Biochemist: This site on a bacterial protein adenylyltransferase mixes charged side chains with hydrophobic ones, across a loop and nearby helices. How can an antibody Fv cover the greasy parts while satisfying the charges?

Target: MRYIDQLIADFKKILKDNKKILAEKLAEILDNVNYLHPFREGNGRTQREFLRLLALEKGLTLNLNPPDNESVYERYMKGTIESDVKTLTELIFELINRNEK

Starting design: VH: EVQLVESGGGLVQPGGSLRLSCATSGFTFSEYSMSWVRQPPGKALEWLGFIYNKKGGGTTEYSASVKGRFSISRDNSQSILYLQMNTLRAEDSATYYCARYDSDLQGFDYWGQGTSVTVSS VL: DIVMTQSPSSLAVSAGEKVTMSCKSSQSLYAFLSKKNALAWYQQKPGQSPKLLIYWASTRDSGVPDRFTGSGSGTDFTLTINGVQAEDLAVYYCKQTYLWFTFGGGTKLELK

Structure prediction before any mutation:
């Protein structure tokens, strides 16, 4: 069993209420997927769509490339290039928590 | 005062079905996610499943040990939680508890007194 | 799945003694944004339903005496009762809430 398959299985076992833990696992998944398939524009869009669908399973809206906020994409790209899971987690949590307002 | 009262336990043959009820009072039931937990005589607590509150869409999650055989439902208008148990086995013999989940505590803060289920020929 | 292992399975002590019991998880329960561990302790007295005792590994629930102390982080957790009393006769369960829920096997406390 690949490590990424375990991360995805674990994500599915996190309660929808636990947005901080969900953000941690999503960031971990993103970092691991990108490590296996380093940045290419086609892979990046596919990776973001995959994370969006995972988040949607938990009722969360996640857009790492919003057209009206280029700083989100820049933080996502920097965090991904640097393999900075902590920064990715903080960004993901901001995005999924913001949509409750 | 928060109260949870299970009922519907009893003796049932292997392969049979049983529906448990958990009547609740003293809180706004629809705002709380709920869980079922069982305990075989003299053994450890075992989490069985979880049903989200109204905001969470009322969807359910199950442990591997009961997935496909048990189903949890709720009636928010009557403030009752249900556990439908199908294809019962001897190892399902236990005291069954309903419990209220508190998301801030990430814990089961109120429990019923339990109802006994015995699966025997 | 996260496996929760409690030890010892039982112990007997005299009133007034200090008791420690262990709970270990097969993977870390630490949530770094929360800076807390998703671990709770439950007390179940004979013939009674379980009662929430400690949540977030170290926070006592309302009305729980301060002789009960939860500690530990990551994969190793401890429940301590400093000055055991007769009413503390119970089975104590840990439970993780990181990935759904898993109870430990329990530690039975008996008084001599």
């Amino acid at each position: 069993m690949r490590y990424i398959d375990q991360l995805i299985a674990d994500f599915k076992k996190i309660l929808k209420d636990n947005k901080k833990i969900l953000a941690e696992k999503l960031a971990e998944i993103l970092d691991n997927v990108n490590y296996l398939h380093p940045f290419r524009e086609g892979n990046g869009r596919t990776q973001r769509e995959f994370l969006r669908l995972l988040a949607l399973e938990k009722g969360l809206t996640l857009n790492l490339n919003p057209p009206d906020n280029e700083s989100v994409y820049e933080r996502y790209m920097k965090g991904t290039i640097e393999s900075d899971v902590k920064t990715l987690t903080e960004l993901i949590f901001e995005l999924i928590n913001r949509n409750e307002k | 005062e928060v109260q949870l009262v299970e009922s519907g336990g009893g003796l049932v043959q292997p392969g049979g079905s049983l529906r448990l009820s958990c009547a609740t009072s003293g809180f706004t039931f629809s705002e709380y996610s709920m869980s079922w937990v069982r305990q075989p005589p003299g053994k450890a607590l075992e989490w069985l499943g979880f049903i989200y509150n109204k905001k969470g869409g009322g969807t359910t999650e199950y442990s591997a040990s009961v997935k496909g055989r048990f189903s949890i439902s709720r009636d928010n208008s009557q403030s009752i939680l249900y556990l439908q148990m199908n294809t019962l086995r001897a190892e399902d013999s236990a005291t069954y508890y309903c419990a209220r989940y508190d998301s801030d505590l990430q814990g089961f803060d109120y429990w019923g007194q339990g109802t006994s289920v015995t699966v025997s020929s | 799945d996260i496996v929760m292992t409690q030890s010892p399975s039982s112990l007997a002590v005299s009133a007034g003694e200090k008791v420690t019991m262990s709970c270990k998880s097969s993977q870390s329960l630490y949530a770094f944004l929360s800076k807390k561990n998703a671990l709770a302790w439950y007390q179940q007295k004979p013939g009674q339903s379980p009662k929430l005792l400690i949540y977030w590994a170290s926070t006592r629930d309302s009305g729980v005496p301060d002789r009960f102390t939860g500690s530990g982080s990551g994969t190793d957790f401890t429940l301590t009762i400093n000055g055991v009393q007769a009413e503390d006769l119970a089975v104590y369960y840990c439970k993780q809430t990181y990935l759904w829920f898993t109870f430990g096997g329990g530690t039975k406390l008996e008084l001599k």

Structural biologist: All structures and binding effects here are computed, and none has been tested experimentally. Numbering runs sequentially along each chain. Antibody residues are labelled heavy or light; the others are the target's. The template is the best design so far.

Biochemist: Heavy Tyr52 in CDR-H2 rests on Leu15 and Lys16 and hydrogen-bonds to the Lys16 backbone. Heavy Gly56's backbone also bonds to Lys16, and heavy Ser103 in CDR-H3 touches Asp17. Should heavy Y52I/G56V/S103N be avoided?

Structural biologist: Yes, predicted binding drops sharply. No reliable pose emerges, and no single mutation can be blamed.

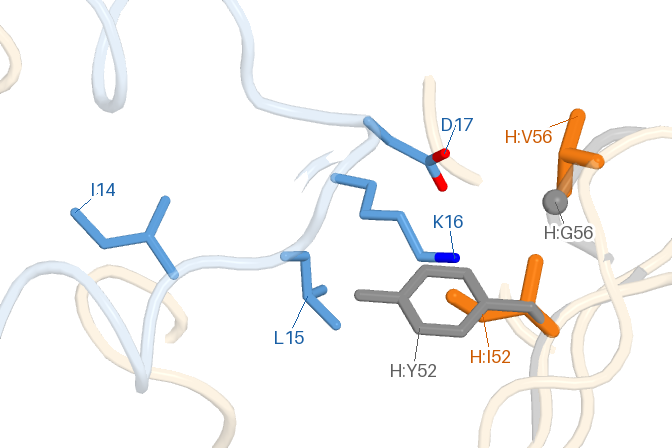
Heavy Y52I/G56V near Ile14 through Asp17, overlaid on the template's pose, with old side chains gray, new ones orange and target residues blue. The close-ups each come from a single predicted structure, whose polar contacts are dashed; the text follows the consensus of the predictions, so the two can differ.

Biochemist: Light Thr97 in CDR-L3 only grazes Asn18. Does light T97H with heavy Y52W/G56Q bind more tightly or more loosely?

Structural biologist: Far more loosely, by prediction. The placement is again uncertain, so contacts cannot explain it.

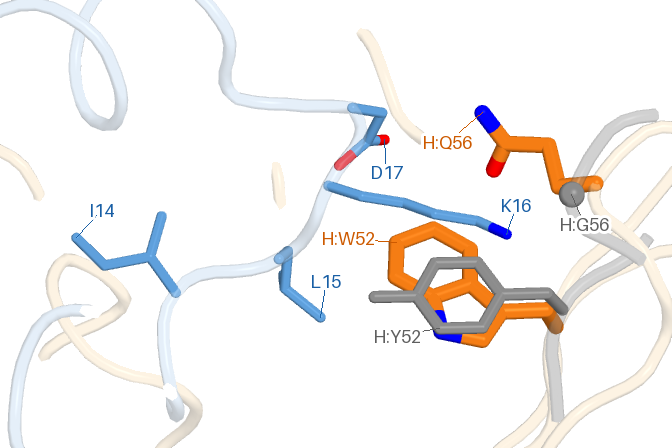
Heavy Y52W/G56Q near Ile14 through Asp17.

Biochemist: Light Tyr98 lies against Ile21 and hydrogen-bonds to Glu24. If the template acquires light Y98Q, which way does binding move?

Structural biologist: Downward, the models suggest. Glutamine merely brushes Lys13, Ile14 and Ile21, and light Ala31 loses Ile21 too. The ring probably supplies both a hydrophobic face and the reach to Glu24.

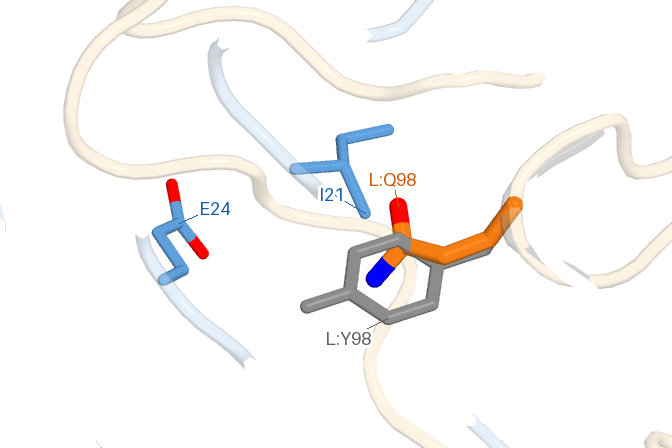
Light Y98Q with Ile21 and Glu24.

Biochemist: Light Leu33 in CDR-L1 contacts Lys20, Thr89 and Phe93, and its backbone bonds to Glu24. How would binding shift with heavy Y52F and light L33E/Y98R?

Structural biologist: It is predicted to weaken greatly, with no dependable pose. Putting charges against hydrophobic surfaces may be costly, but the lost heavy Tyr52 hydroxyl could also matter.

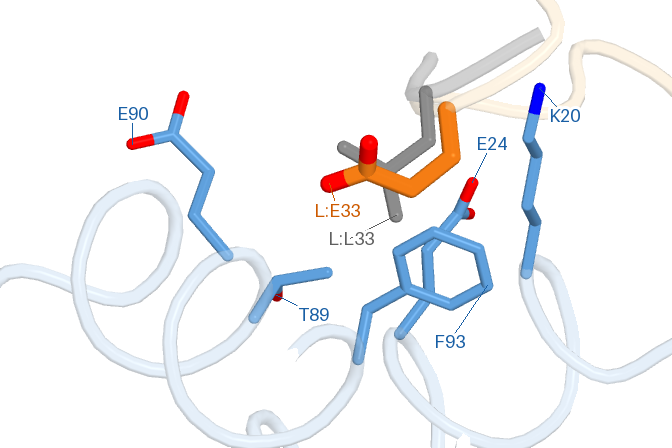
Light L33E near Lys20, Glu24, Thr89, Glu90 and Phe93, overlaid on the template's pose.

Biochemist: Light Phe101 in CDR-L3 sits on Leu15. Should we avoid light F101I?

Structural biologist: No, it boosts predicted binding and becomes the template. Isoleucine keeps Leu15, while heavy Ser33, Phe50 and Tyr52 pick up Asp17. Heavy Tyr101 leaves Leu15, and light Ala31 leaves Ile21. The smaller side chain may let the target loop settle differently.

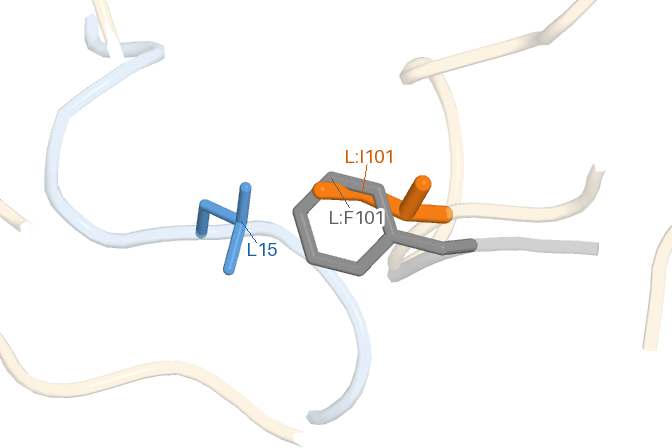
Light F101I with Leu15.

Biochemist: Light Phe32 in CDR-L1 covers Glu24, Val85, Lys86 and Thr89, with a backbone bond to Glu24. Is light F32P tighter or looser?

Structural biologist: Neither; modelled binding is about equal, so the template stays. Proline lacks the backbone NH and retains only packing against Glu24. The contacts don't explain why that costs so little.

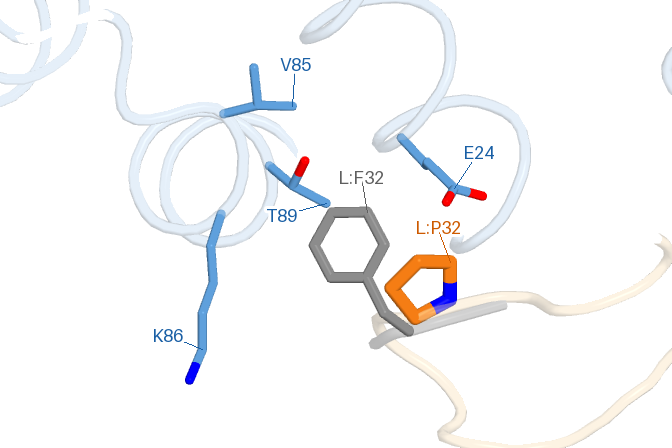
Light F32P with Glu24, Val85, Lys86 and Thr89.

Biochemist: Heavy Thr59 in CDR-H2 hydrogen-bonds to Lys16. Suppose we add heavy T59S: where does binding go?

Structural biologist: Probably nowhere; the prediction stays flat and threonine remains. Serine makes the same bond, so the methyl seems dispensable.

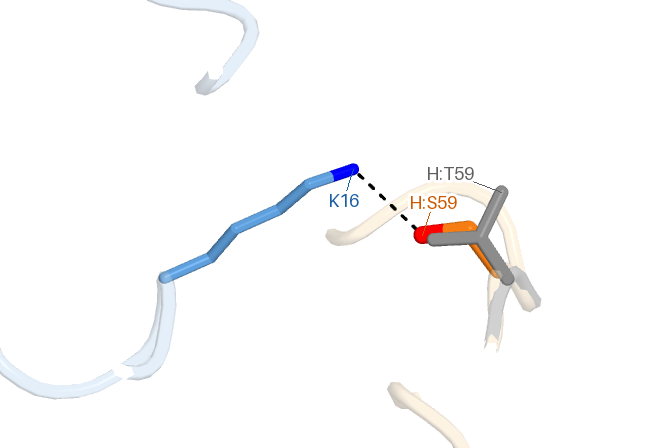
Heavy T59S with Lys16.

Biochemist: Back to light Tyr98, on Ile21 and Glu24. How would light Y98H shift binding?

Structural biologist: It is expected to weaken substantially. Histidine still meets Ile21 but misses Glu24, and light Leu99 loses Lys13. Like glutamine, it is shorter and more polar than tyrosine, which may explain both results.

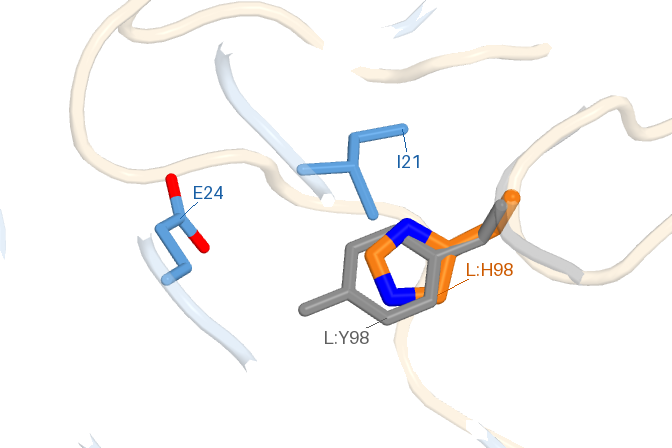
Light Y98H with Ile21 and Glu24.

Biochemist: Heavy Ser103 touches Asp17. Is heavy S103K one to avoid?

Structural biologist: Not necessarily; it is predicted to be neutral, and the template stands. Lysine touches Asp17 without forming a salt bridge, while heavy Gln106 trades its Asn18 hydrogen bond for packing. A nearby opposite charge apparently isn't enough.

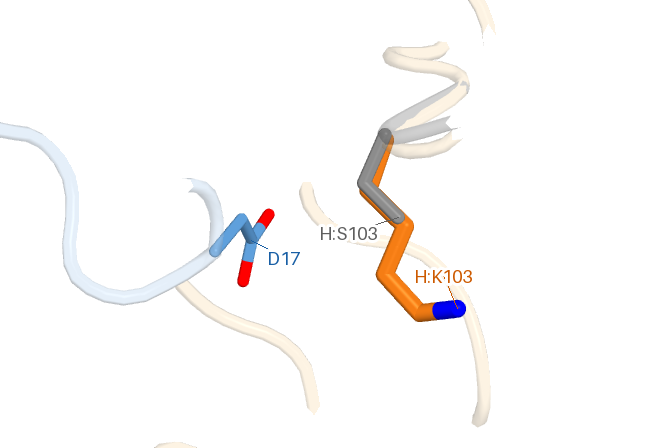
Heavy S103K with Asp17.

Biochemist: Heavy Tyr101 in CDR-H3 now leans on Asp17 and hydrogen-bonds to Asn18. Does heavy Y101I tighten or loosen binding?

Structural biologist: It loosens modelled binding considerably. Isoleucine makes no lasting target contact, and heavy Ser33, Phe50 and Tyr52 lose Asp17, though light Ala31 regains Ile21. Tyrosine's length and hydroxyl probably suit this polar stretch.

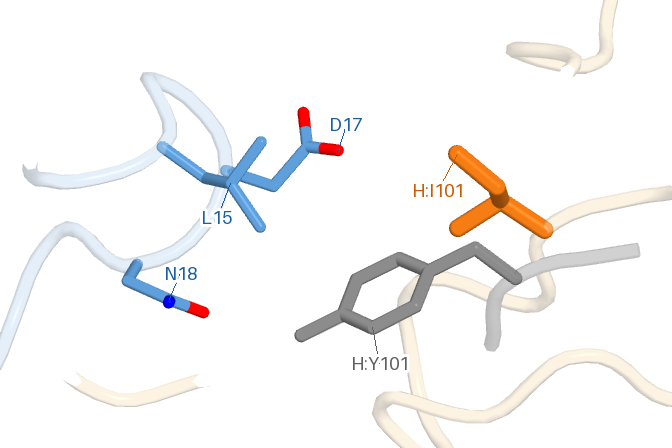
Heavy Y101I with Leu15, Asp17 and Asn18.

Biochemist: Heavy Ser33 in CDR-H1 bonds to Asp17. Light Leu33 contacts Lys20, Glu24, Thr89, Glu90 and Phe93, and light Tyr98 holds Ile21 and Glu24. With heavy S33K and light L33I/Y98I, which direction does binding take?

Structural biologist: Steeply downward, by prediction. The lysine forms a salt bridge with Asp17, but light Ile33 loses Glu90, light Ile98 loses Glu24, and heavy CDR-H2 gives up contacts with Leu15 and Lys16. These losses may outweigh the bridge, though the mutations cannot be separated.

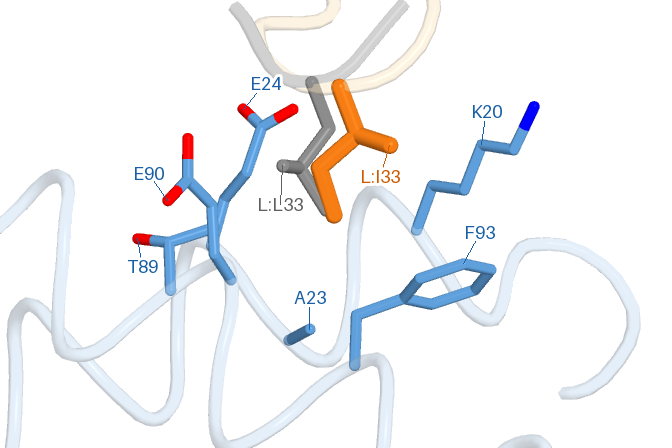
Light L33I with Lys20, Ala23, Glu24, Thr89, Glu90 and Phe93.

Biochemist: Light Leu99 in CDR-L3 nestles against Asp10, Lys13 and Ile14. What would light L99Q do to binding?

Structural biologist: It would likely weaken, according to the models. Glutamine keeps the charged neighbors but loses Ile14, suggesting that the hydrophobic contact matters.

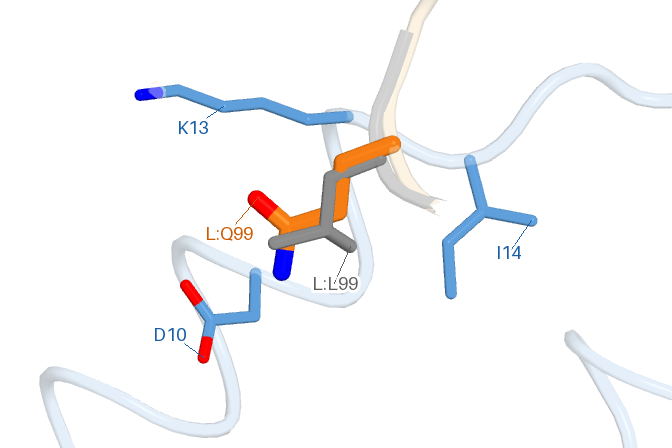
Light L99Q with Asp10, Lys13 and Ile14.

Biochemist: Light Ala38 in CDR-L1 has no consistent target contact. Should light A38F be avoided?

Structural biologist: No, predicted binding improves, and this becomes the template. The ring reaches Ile21, plausibly covering hydrophobic surface that alanine cannot. The gain comes despite heavy Ser33, Phe50 and Tyr52 releasing Asp17.

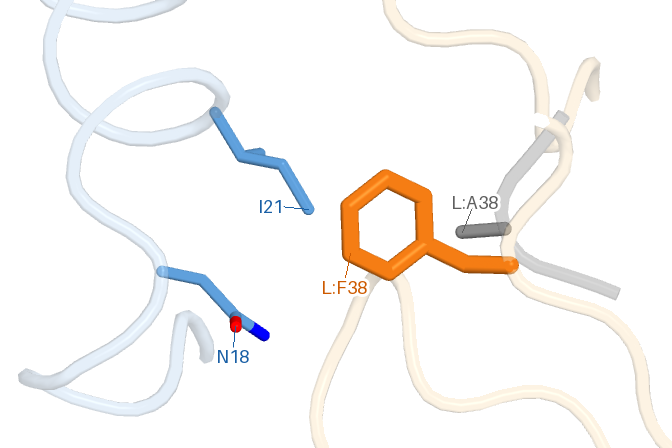
Light A38F with Asn18 and Ile21.

Biochemist: Light Leu99 still touches Asp10, Lys13 and Ile14. Is light L99F tighter or looser?

Structural biologist: Looser, in the prediction. Phenylalanine keeps Asp10 and Ile14 but exchanges Lys13 for Lys25. Taken with glutamine, this suggests that leucine's shape matters alongside its hydrophobicity.

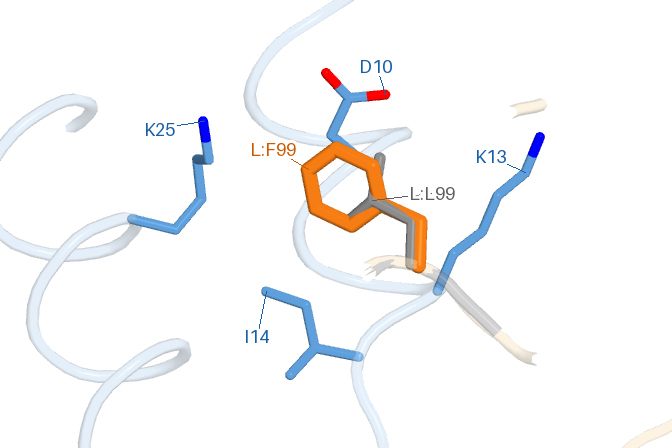
Light L99F with Asp10, Lys13, Ile14 and Lys25.

Biochemist: Light Leu33 currently rests on Lys20, Thr89 and Phe93. If the template takes light L33I alone, which way does binding move?

Structural biologist: Downward, the models indicate. Yet isoleucine keeps those partners and adds a backbone bond to Glu24, while light Ser34 gains Lys20. The contacts don't explain the drop; branching near the backbone might strain the loop.

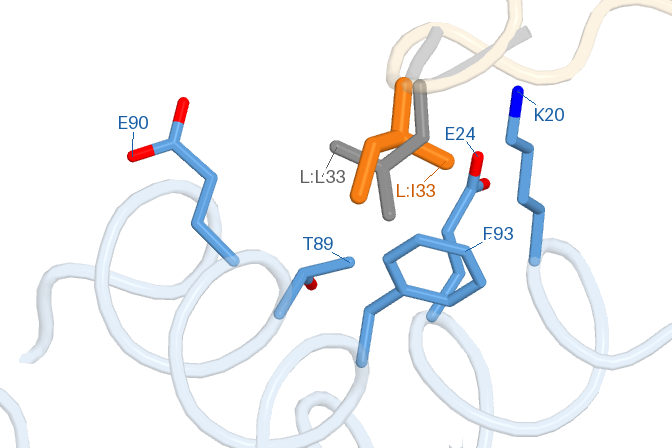
Light L33I with Lys20, Glu24, Thr89, Glu90 and Phe93.

Biochemist: Heavy Gly56 offers Lys16 only a backbone bond. How would binding shift with heavy G56H?

Structural biologist: It is not expected to shift, so the template holds. Histidine keeps that bond, lies against Lys16 and hydrogen-bonds to Asp17. Light Leu33 loses Thr89, perhaps offsetting the gain.

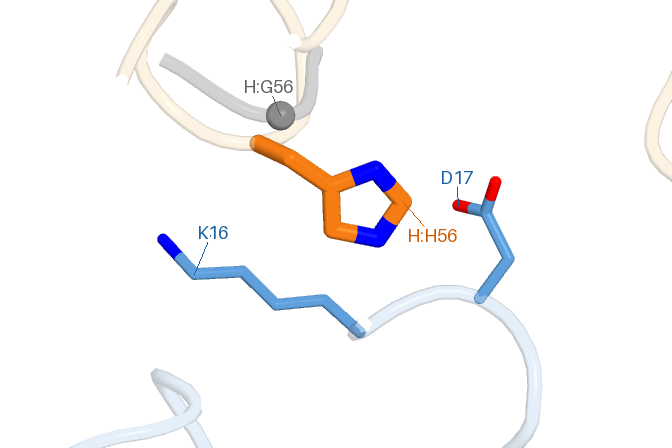
Heavy G56H with Lys16 and Asp17.

Biochemist: Light Ala31 in CDR-L1 skims Ile21 and Glu24. Light Trp100 in CDR-L3 spans Lys12 through Leu15, with a backbone-to-backbone bond to Lys13. Should heavy G56H with light A31S/W100L be avoided?

Structural biologist: No, predicted binding rises, and all three enter the template. Light Ser31 hydrogen-bonds to Glu24, and light Leu100 touches only Lys13, keeping the backbone bond. Heavy His56 makes the same contacts as before, and light Leu33 again loses Thr89. Since histidine alone is neutral, the light mutations probably contribute, but neither is isolated.

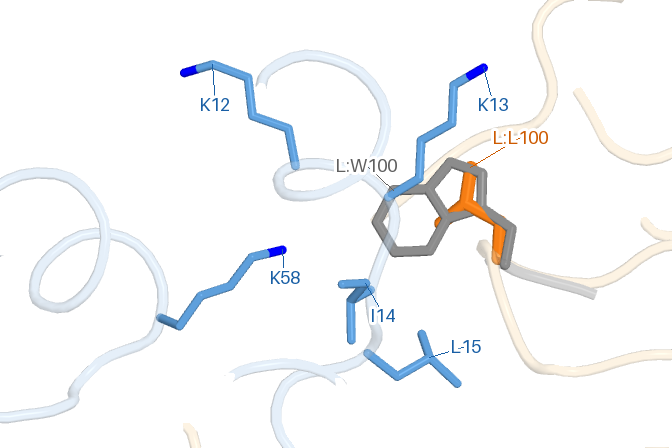
Light W100L with Lys12 through Leu15 and Lys58.

Biochemist: Heavy Ser103 still contacts Asp17. Does heavy S103G bind more tightly or more loosely?

Structural biologist: Neither; predicted binding is similar, and serine stays. Glycine hardly reaches Asp17, and heavy His56 swaps its Asp17 hydrogen bond for packing. With lysine also neutral, this side chain seems to contribute little.

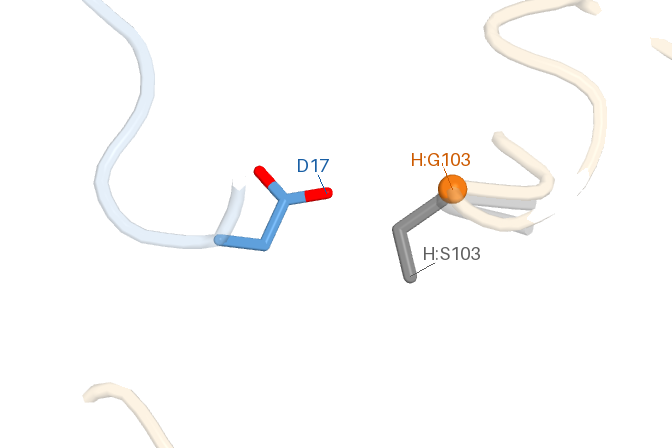
Heavy S103G with Asp17.

Biochemist: Which design comes out best overall?

Structural biologist: The one carrying heavy G56H and light A31S/A38F/W100L/F101I. It is predicted to bind far better than the start, with a confidently modelled interface.

Final design: VH: EVQLVESGGGLVQPGGSLRLSCATSGFTFSEYSMSWVRQPPGKALEWLGFIYNKKHGGTTEYSASVKGRFSISRDNSQSILYLQMNTLRAEDSATYYCARYDSDLQGFDYWGQGTSVTVSS VL: DIVMTQSPSSLAVSAGEKVTMSCKSSQSLYSFLSKKNFLAWYQQKPGQSPKLLIYWASTRDSGVPDRFTGSGSGTDFTLTINGVQAEDLAVYYCKQTYLLITFGGGTKLELK

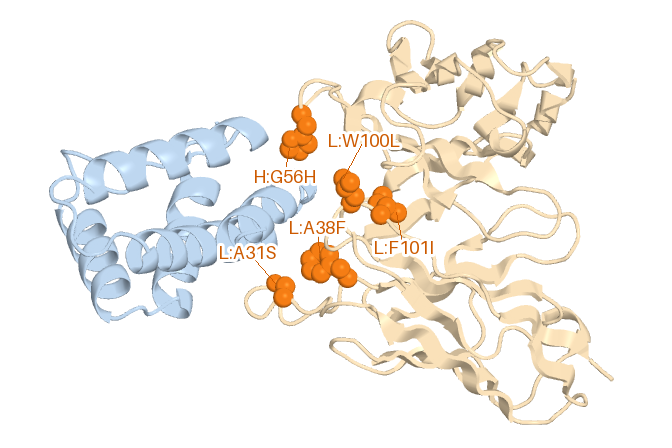
The final complex, with the target pale blue, the antibody pale orange and side chains differing from the start as orange spheres.

Biochemist: So what does this target want from a binder?

Structural biologist: The predictions favor well-fitted hydrophobic side chains bordered by hydrogen bonds. Light Phe38 and Tyr98 cover Ile21 with rings. Leucine suits light 99 against Ile14 and light 33 against Phe93. Leu15 takes isoleucine at light 101, alongside heavy Phe50 and Tyr52.

Around them, heavy Tyr52, His56 and Thr59 hydrogen-bond to Lys16, heavy Gln106 to Asn18, and light Ser31 and the CDR-L1 backbone to Glu24. The light Leu100 backbone holds Lys13. Light Asp1 and heavy Lys55 form salt bridges with Lys13 and Glu100, respectively, though no trial varies them.

Heavy 59 and 103 and light 32 tolerate the single mutations tried. The models argue against shortening light Tyr98 or heavy Tyr101, and against replacing those two leucines, even with other hydrophobic residues. Heavy Tyr52 is prudent to keep, although it only ever changes alongside other mutations.